The target is the GapA-binding peptide SR1P from Bacillales.

Target sequence: MAKHDNVTSIQALQTWKAIPEQHREKLVRNVFCGKCGGAVEIVDYSIKKEKHGLLLRGKCRTCSGPVARVVENE

Starting nanobody, numbered sequentially along its chain: QLQLVESGGGLVQAGGSMRLSCAASGSLSYYYDGWHRQAPGKQRELVAAIFDDETYYDDSVKGRFTISRDNTKNTVYLQMNSLKVEDTAVYYCARVDLGYYNLAYWGQGTQVTVSS

In silico complex, binder last:
Amino acid sequence: MAKHDNVTSIQALQTWKAIPEQHREKLVRNVFCGKCGGAVEIVDYSIKKEKHGLLLRGKCRTCSGPVARVVENE
Amino acid sequence: QLQLVESGGGLVQAGGSMRLSCAASGSLSYYYDGWHRQAPGKQRELVAAIFDDETYYDDSVKGRFTISRDNTKNTVYLQMNSLKVEDTAVYYCARVDLGYYNLAYWGQGTQVTVSS
Repeated sequence: MAKHDNVTSIQALQTWKAIPEQHREKLVRNVFCGKCGGAVEIVDYSIKKEKHGLLLRGKCRTCSGPVARVVENE
Repeated sequence: QLQLVESGGGLVQAGGSMRLSCAASGSLSYYYDGWHRQAPGKQRELVAAIFDDETYYDDSVKGRFTISRDNTKNTVYLQMNSLKVEDTAVYYCARVDLGYYNLAYWGQGTQVTVSS
């Protein structure tokens, strides 16, 4: 995907880092990639605070295709 | 349940244009849409995708295809210009739910045939 927002806000980053590391690792490795047709690891991602949680937007580790997911508020 | 229905496919001469439509019924809070295609004997490939104001295009279609979305009609379009025989395929729309399950929803597909 084309660049949408280069800046991860301090608040979005703080919210993300508050999630335990091992949980974050599971979340980033379970992202749907349309090019690969299955779950992949997201890399080079930005983090944006959204109404229902955090939006991670980046690239598939395997094919560099565009991928995204929302990490919802608990 | 989310349902996707493609339309607009058919036969077109090389160099021609065609617009595909994908009407969605149902709603999701966060999602992105994509068009994929599968030519005979080949794997399904992502052609174009749209999320908010950002678009992605496979190199083989850049400058010729345009993806767009009409949120009031819950419909996604693929405008295909300067069509080539190599664009012949079944075209599928997909909507990817970005939430908890991160699931993809697929339409049944529409055939596009480009003749020389």

All structures and binding changes described here are computed predictions, not experimental observations.

What does T55M, threonine to methionine in the binder's CDR2, do to the starting design?

Prediction: Computed affinity is about the same. Neither design has a reliable placement on the target, so there are no contacts to compare, and T55 stays.

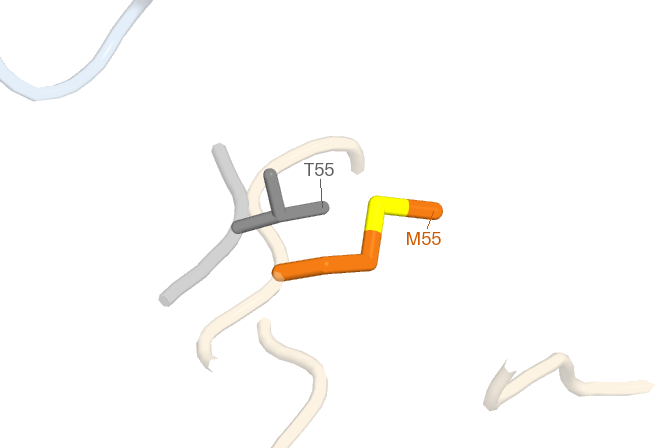
T55M, with no target residue near enough to draw; close-ups show the old side chain in gray, the new in orange and target residues in blue. Each close-up shows one of several predicted models, with close polar atoms joined by dashes; some don't hold up in repeat predictions, and the text doesn't count them.

Does L98I, which moves a side-chain branch in CDR3 closer to the backbone, make a difference?

Prediction: Modelled binding is essentially unchanged. The binding geometry is uncertain with either isomer, and leucine is retained.

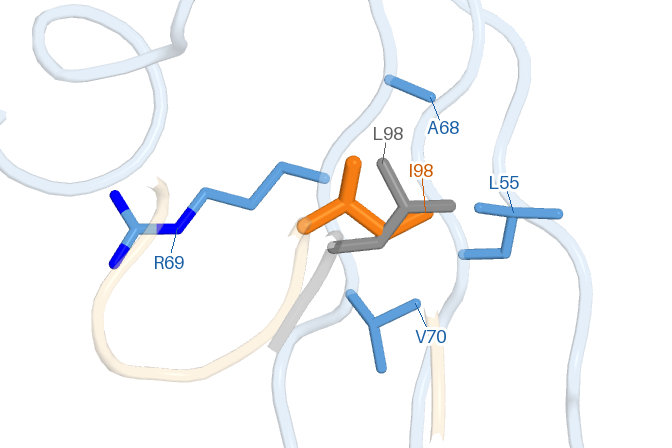
L98I beside target L55, A68, R69 and V70.

How does F51L+Y100P fare, replacing aromatic residues in CDR2 and CDR3?

Prediction: The pair is computed to be unfavorable and is dropped. No trustworthy contacts are available to explain why.

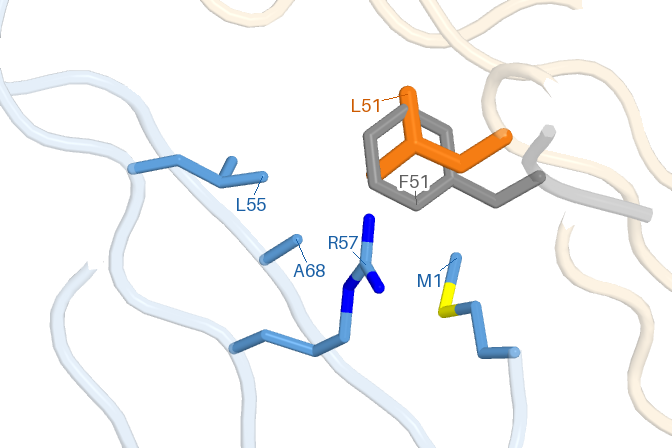
F51L near target M1, L55, R57 and A68.

What about a longer side chain in CDR3, through A104M?

Prediction: Computed affinity is lower than for the starting design, so alanine stays. The complex is too uncertain to suggest a cause.

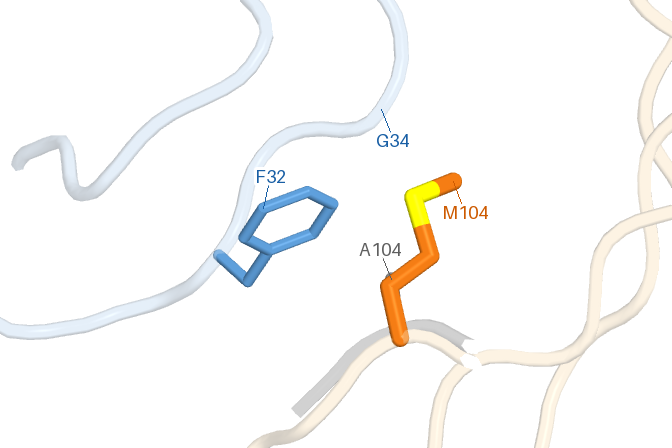
A104M beside target F32 and G34.

What happens when E54S trades a negative charge in CDR2 for a small hydroxyl group?

Prediction: The replacement is computed to be neutral and is set aside. The binder still lacks a well-defined position.

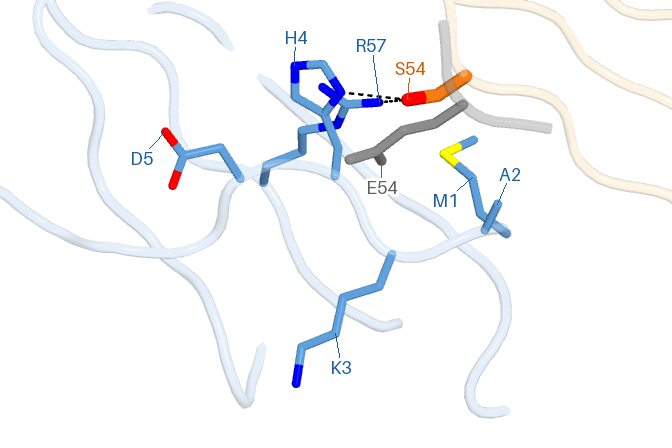
E54S with target M1 to D5 and R57.

And if E54N puts an uncharged amide there?

Prediction: Modelled binding stays level with the starting design, which is kept. Asparagine does no more than serine to settle the geometry.

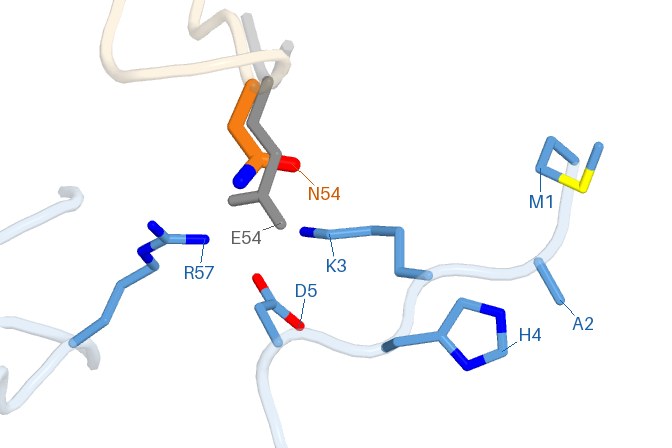
E54N with target M1 to D5 and R57.

What does the CDR2 replacement F51L do alone?

Prediction: Expected affinity hardly moves, the placement stays uncertain, and F51 remains. This suggests that the earlier penalty for F51L+Y100P comes from the proline, alone or in combination.

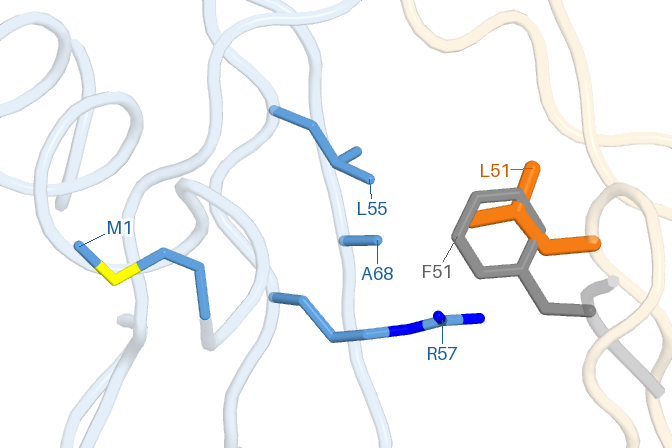
F51L among target M1, L55, R57 and A68.

How does D53L, turning a CDR2 acid into a hydrophobic residue, affect the complex?

Prediction: Computed stability is much the same, again without dependable contacts. The starting sequence remains the best design so far.

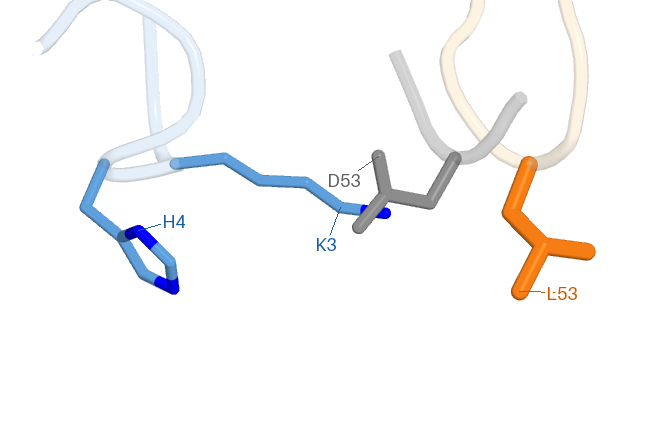
D53L near target K3 and H4.

What if E54G removes that CDR2 glutamate's side chain altogether?

Prediction: It is predicted to stabilize the complex and gives the best design so far. The binder now has a credible placement, with G54 just grazing target R57. Since serine and asparagine also remove the charge, the benefit probably comes from glycine's small size or backbone freedom.

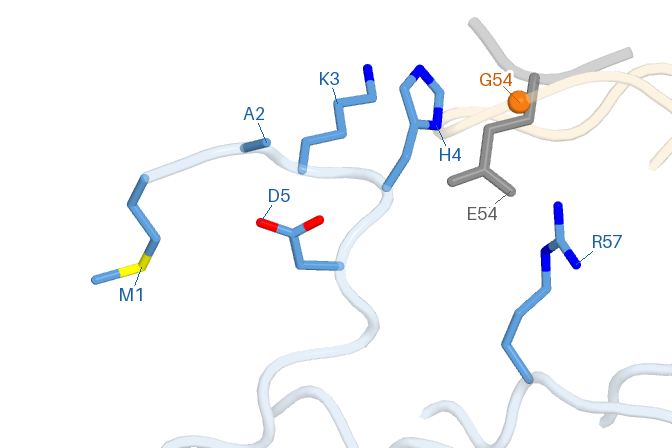
E54G with target M1 to D5 and R57.

From this new design, what follows if G54H introduces an imidazole ring?

Prediction: Modelled binding is far weaker, so glycine stays. The light contact with target R57 gives way to an uncertain complex, consistent with a CDR2 position that accommodates side chains poorly.

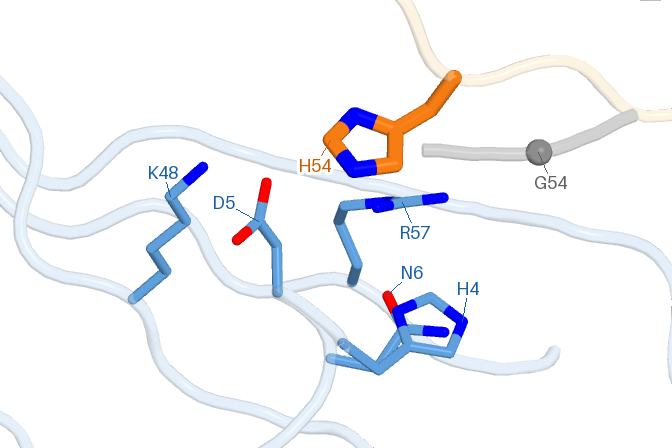
G54H near target H4, D5, N6, K48 and R57.

How does F51L+A104P fare, pairing leucine in CDR2 with proline in CDR3?

Prediction: Computed affinity is higher, and both replacements are carried forward. Binder F51 lies against target R57, P66 and A68, whereas L51 keeps only R57. Binder P104, like alanine, rests on target F32 and may stiffen the loop.

The salt bridge to target R57 passes from binder D53 to D52, binder L46 meets target G34, and binder G99 gains a backbone hydrogen bond to target R69. Neither replacement is tested alone on this background, so the credit belongs to the pair.

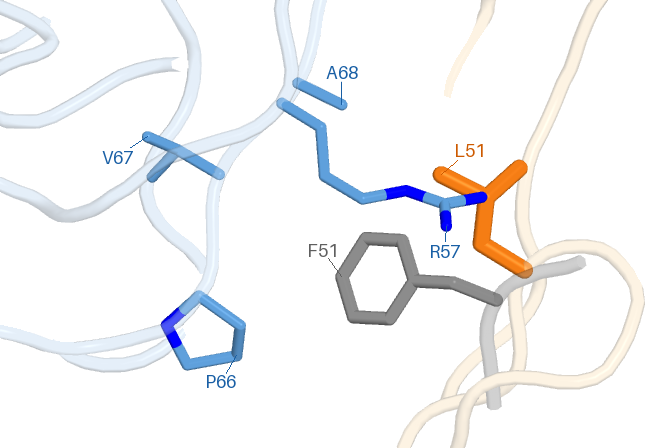
F51L beside target R57, P66, V67 and A68.

What comes of Y32N+Y100K, exchanging tyrosines in CDR1 and CDR3 for an amide and a positive charge?

Prediction: The pair is predicted to destabilize the complex and is discarded. Binder Y32 skims target F32, G34 and P66, while N32 only brushes A68. Binder K100 preserves the backbone hydrogen bond to target R69.

Elsewhere, binder L51 shifts from target R57 to P66, binder D53 regains its salt bridge with R57, and binder L98 loses contact with target R69. Lost packing or repulsion between lysine and arginine could contribute, but the two replacements cannot be separated.

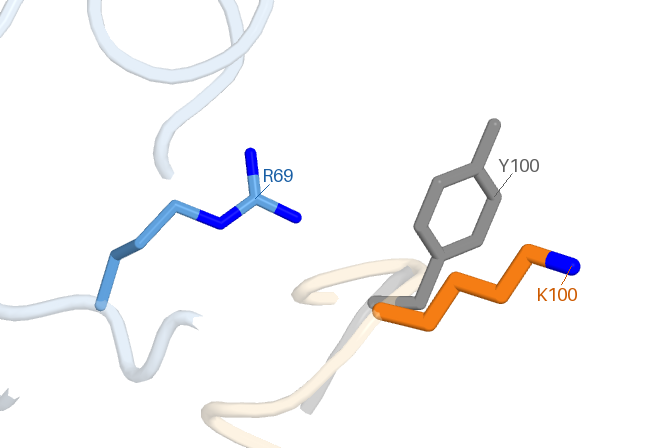
Y100K next to target R69.

What does Y100P+N102Q do, with both replacements in CDR3?

Prediction: It is computed to be strongly unfavorable and is not kept. Binder Y100's backbone hydrogen bond to target R69 disappears, leaving P100 with glancing contacts to target N30, R69 and E72. Binder G99 also loses its bond to R69, and binder L46 leaves target G34.

Binder Q102 retains asparagine's contact with target V31 and bond to the F32 backbone, adding a bond to the N30 backbone and packing against F32. Proline, which restricts the backbone and lacks an amide hydrogen, is a plausible cause of the penalty, though it is not isolated here.

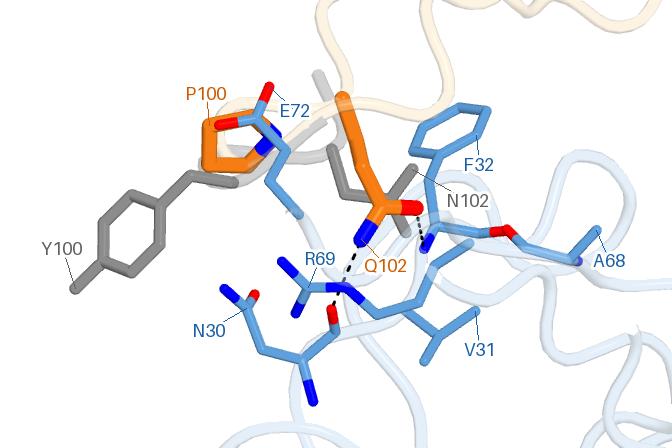
Y100P+N102Q with target N30, V31, F32, A68, R69 and E72.

How does the complex respond to an aromatic ring in CDR3, through L98F?

Prediction: Expected affinity is much lower, and leucine stays. Binder L98 nestles against target A68, R69 and V70, with a hydrogen bond between its backbone and that of V70. With phenylalanine no reliable arrangement emerges, perhaps because the ring crowds this close backbone pairing.

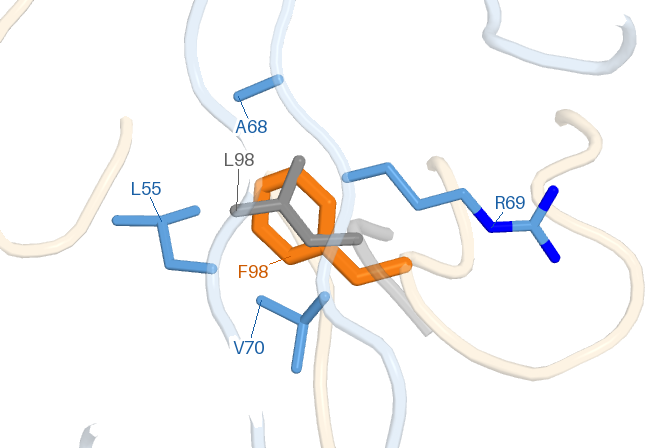
L98F among target L55, A68, R69 and V70.

What if N102D keeps the shape of this CDR3 residue but makes it an acid?

Prediction: It is predicted to destabilize the complex greatly and is rejected. Binder N102 touches target V31 and hydrogen-bonds to the F32 backbone, while the aspartate design cannot be placed with confidence. Losing the amide's hydrogen-bond donor or burying a charge could explain this.

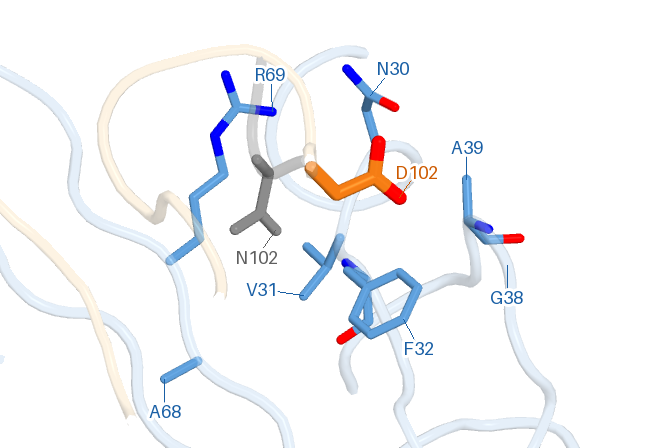
N102D near target N30, V31, F32, A68 and R69.

What does G99L do by giving a CDR3 glycine a hydrophobic side chain?

Prediction: Modelled binding is stronger, making this the best design so far. Glycine's backbone bond to target R69 is exchanged for leucine packing against target H52, V70 and E72. Binder Y100 gains packing and a backbone hydrogen bond with E72, and binder L98 shifts its packing from target V70 to L55. The added contact surface seems to outweigh the losses, which include binder L46 against target G34 and binder N102 against target V31.

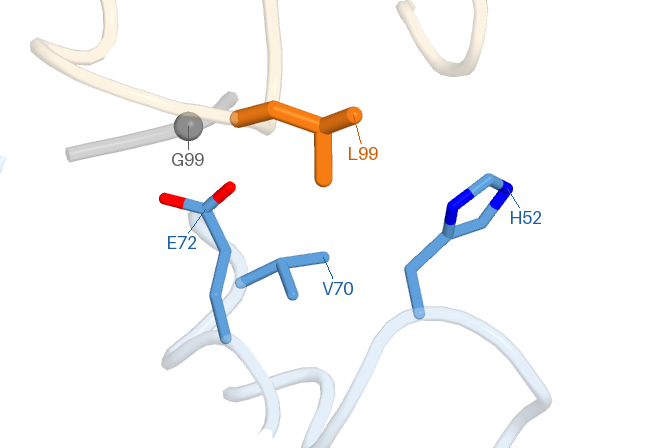
G99L beside target H52, V70 and E72.

What is the effect of L51T, a smaller, polar residue in CDR2?

Prediction: The replacement is computed to be highly unfavorable, so L51 stays. That leucine now sits against target M1, L55 and R57, whereas threonine leaves the binder's position unresolved. It may be too short and polar to cover this patch.

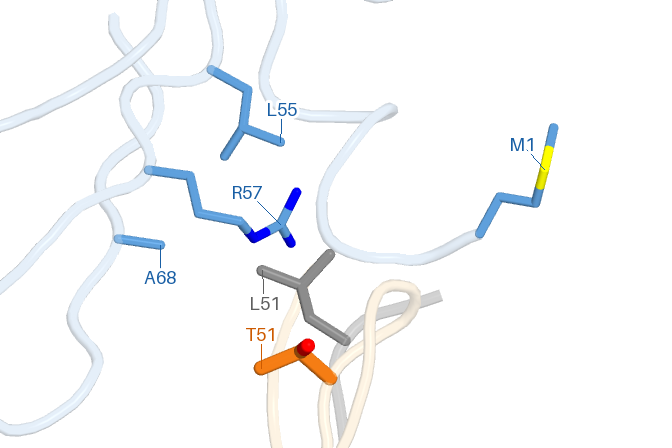
L51T with target M1, L55, R57 and A68.

How does L98Y fare, bringing a ring with a hydroxyl group into CDR3?

Prediction: Computed binding is far weaker, and leucine is retained. Its packing against target L55, A68 and R69 and its backbone bond with V70 have no dependable counterpart in the tyrosine design. As with phenylalanine, bulk is the likely problem.

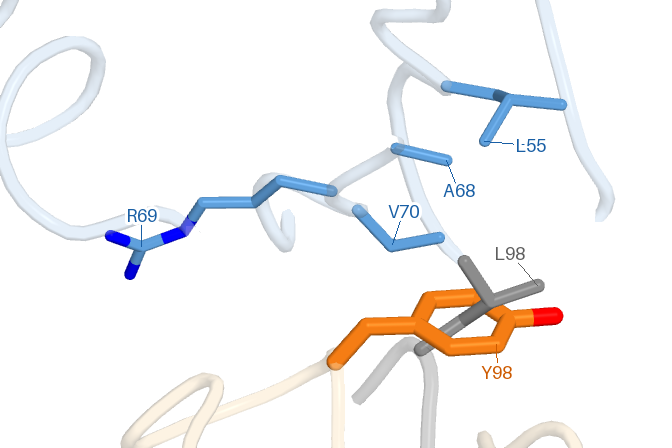
L98Y among target L55, A68, R69 and V70.

What happens when Y30F+Y56K removes a hydroxyl in CDR1 and swaps a CDR2 ring for lysine?

Prediction: Modelled affinity is much lower, and both tyrosines stay. Binder Y30 lies along target E50, H52 and V70, and binder Y56 leans on target P66; after the replacements, the geometry is uncertain. The loss may reflect the missing hydroxyl, the missing ring or both.

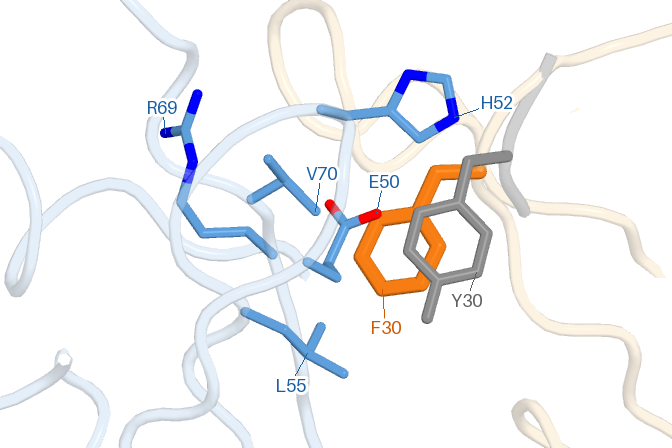
Y30F, overlaid on the earlier design's pose, with target E50, H52, L55, R69 and V70.

The best design overall carries F51L+E54G+G99L+A104P, with a confidently modelled interface and far stronger predicted binding than the start.

Final sequence: QLQLVESGGGLVQAGGSMRLSCAASGSLSYYYDGWHRQAPGKQRELVAAILDDGTYYDDSVKGRFTISRDNTKNTVYLQMNSLKVEDTAVYYCARVDLLYYNLPYWGQGTQVTVSS

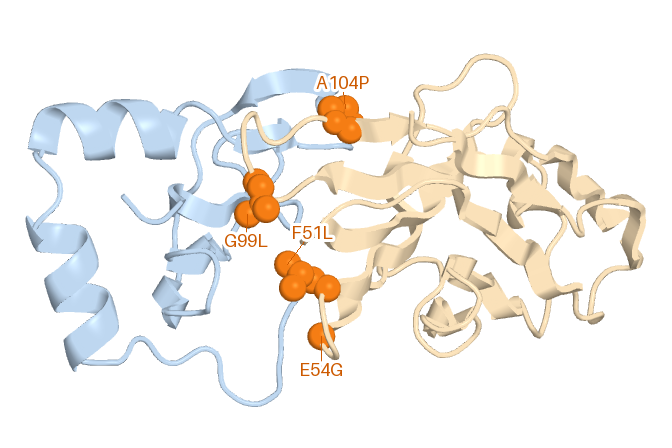
The whole final complex, with the target pale blue, the binder pale orange and side chains that differ from the start as orange spheres.

The predictions favor a binder whose CDR3 lies closely along the target's A68 to E72 stretch. That means leucine at binder position 98, backbone-paired with target V70, another leucine at 99, and a backbone at 100 free to hydrogen-bond. A neutral amide at binder 102 bonds to the target's F32 and A68 backbones, while binder P104, favored together with L51, rests on F32.

In CDR2, they favor a hydrophobic residue at 51, against target M1, L55 and R57, and glycine at 54. Binder D53 ends in a salt bridge with target K3, and binder tyrosines 30, 32 and 56 supply packing, though each is tested only within a pair. In the binder, the predictions argue against aromatic rings at 98, aspartate at 102, threonine at 51, histidine at 54 and, more tentatively, methionine at 104 and proline at 100.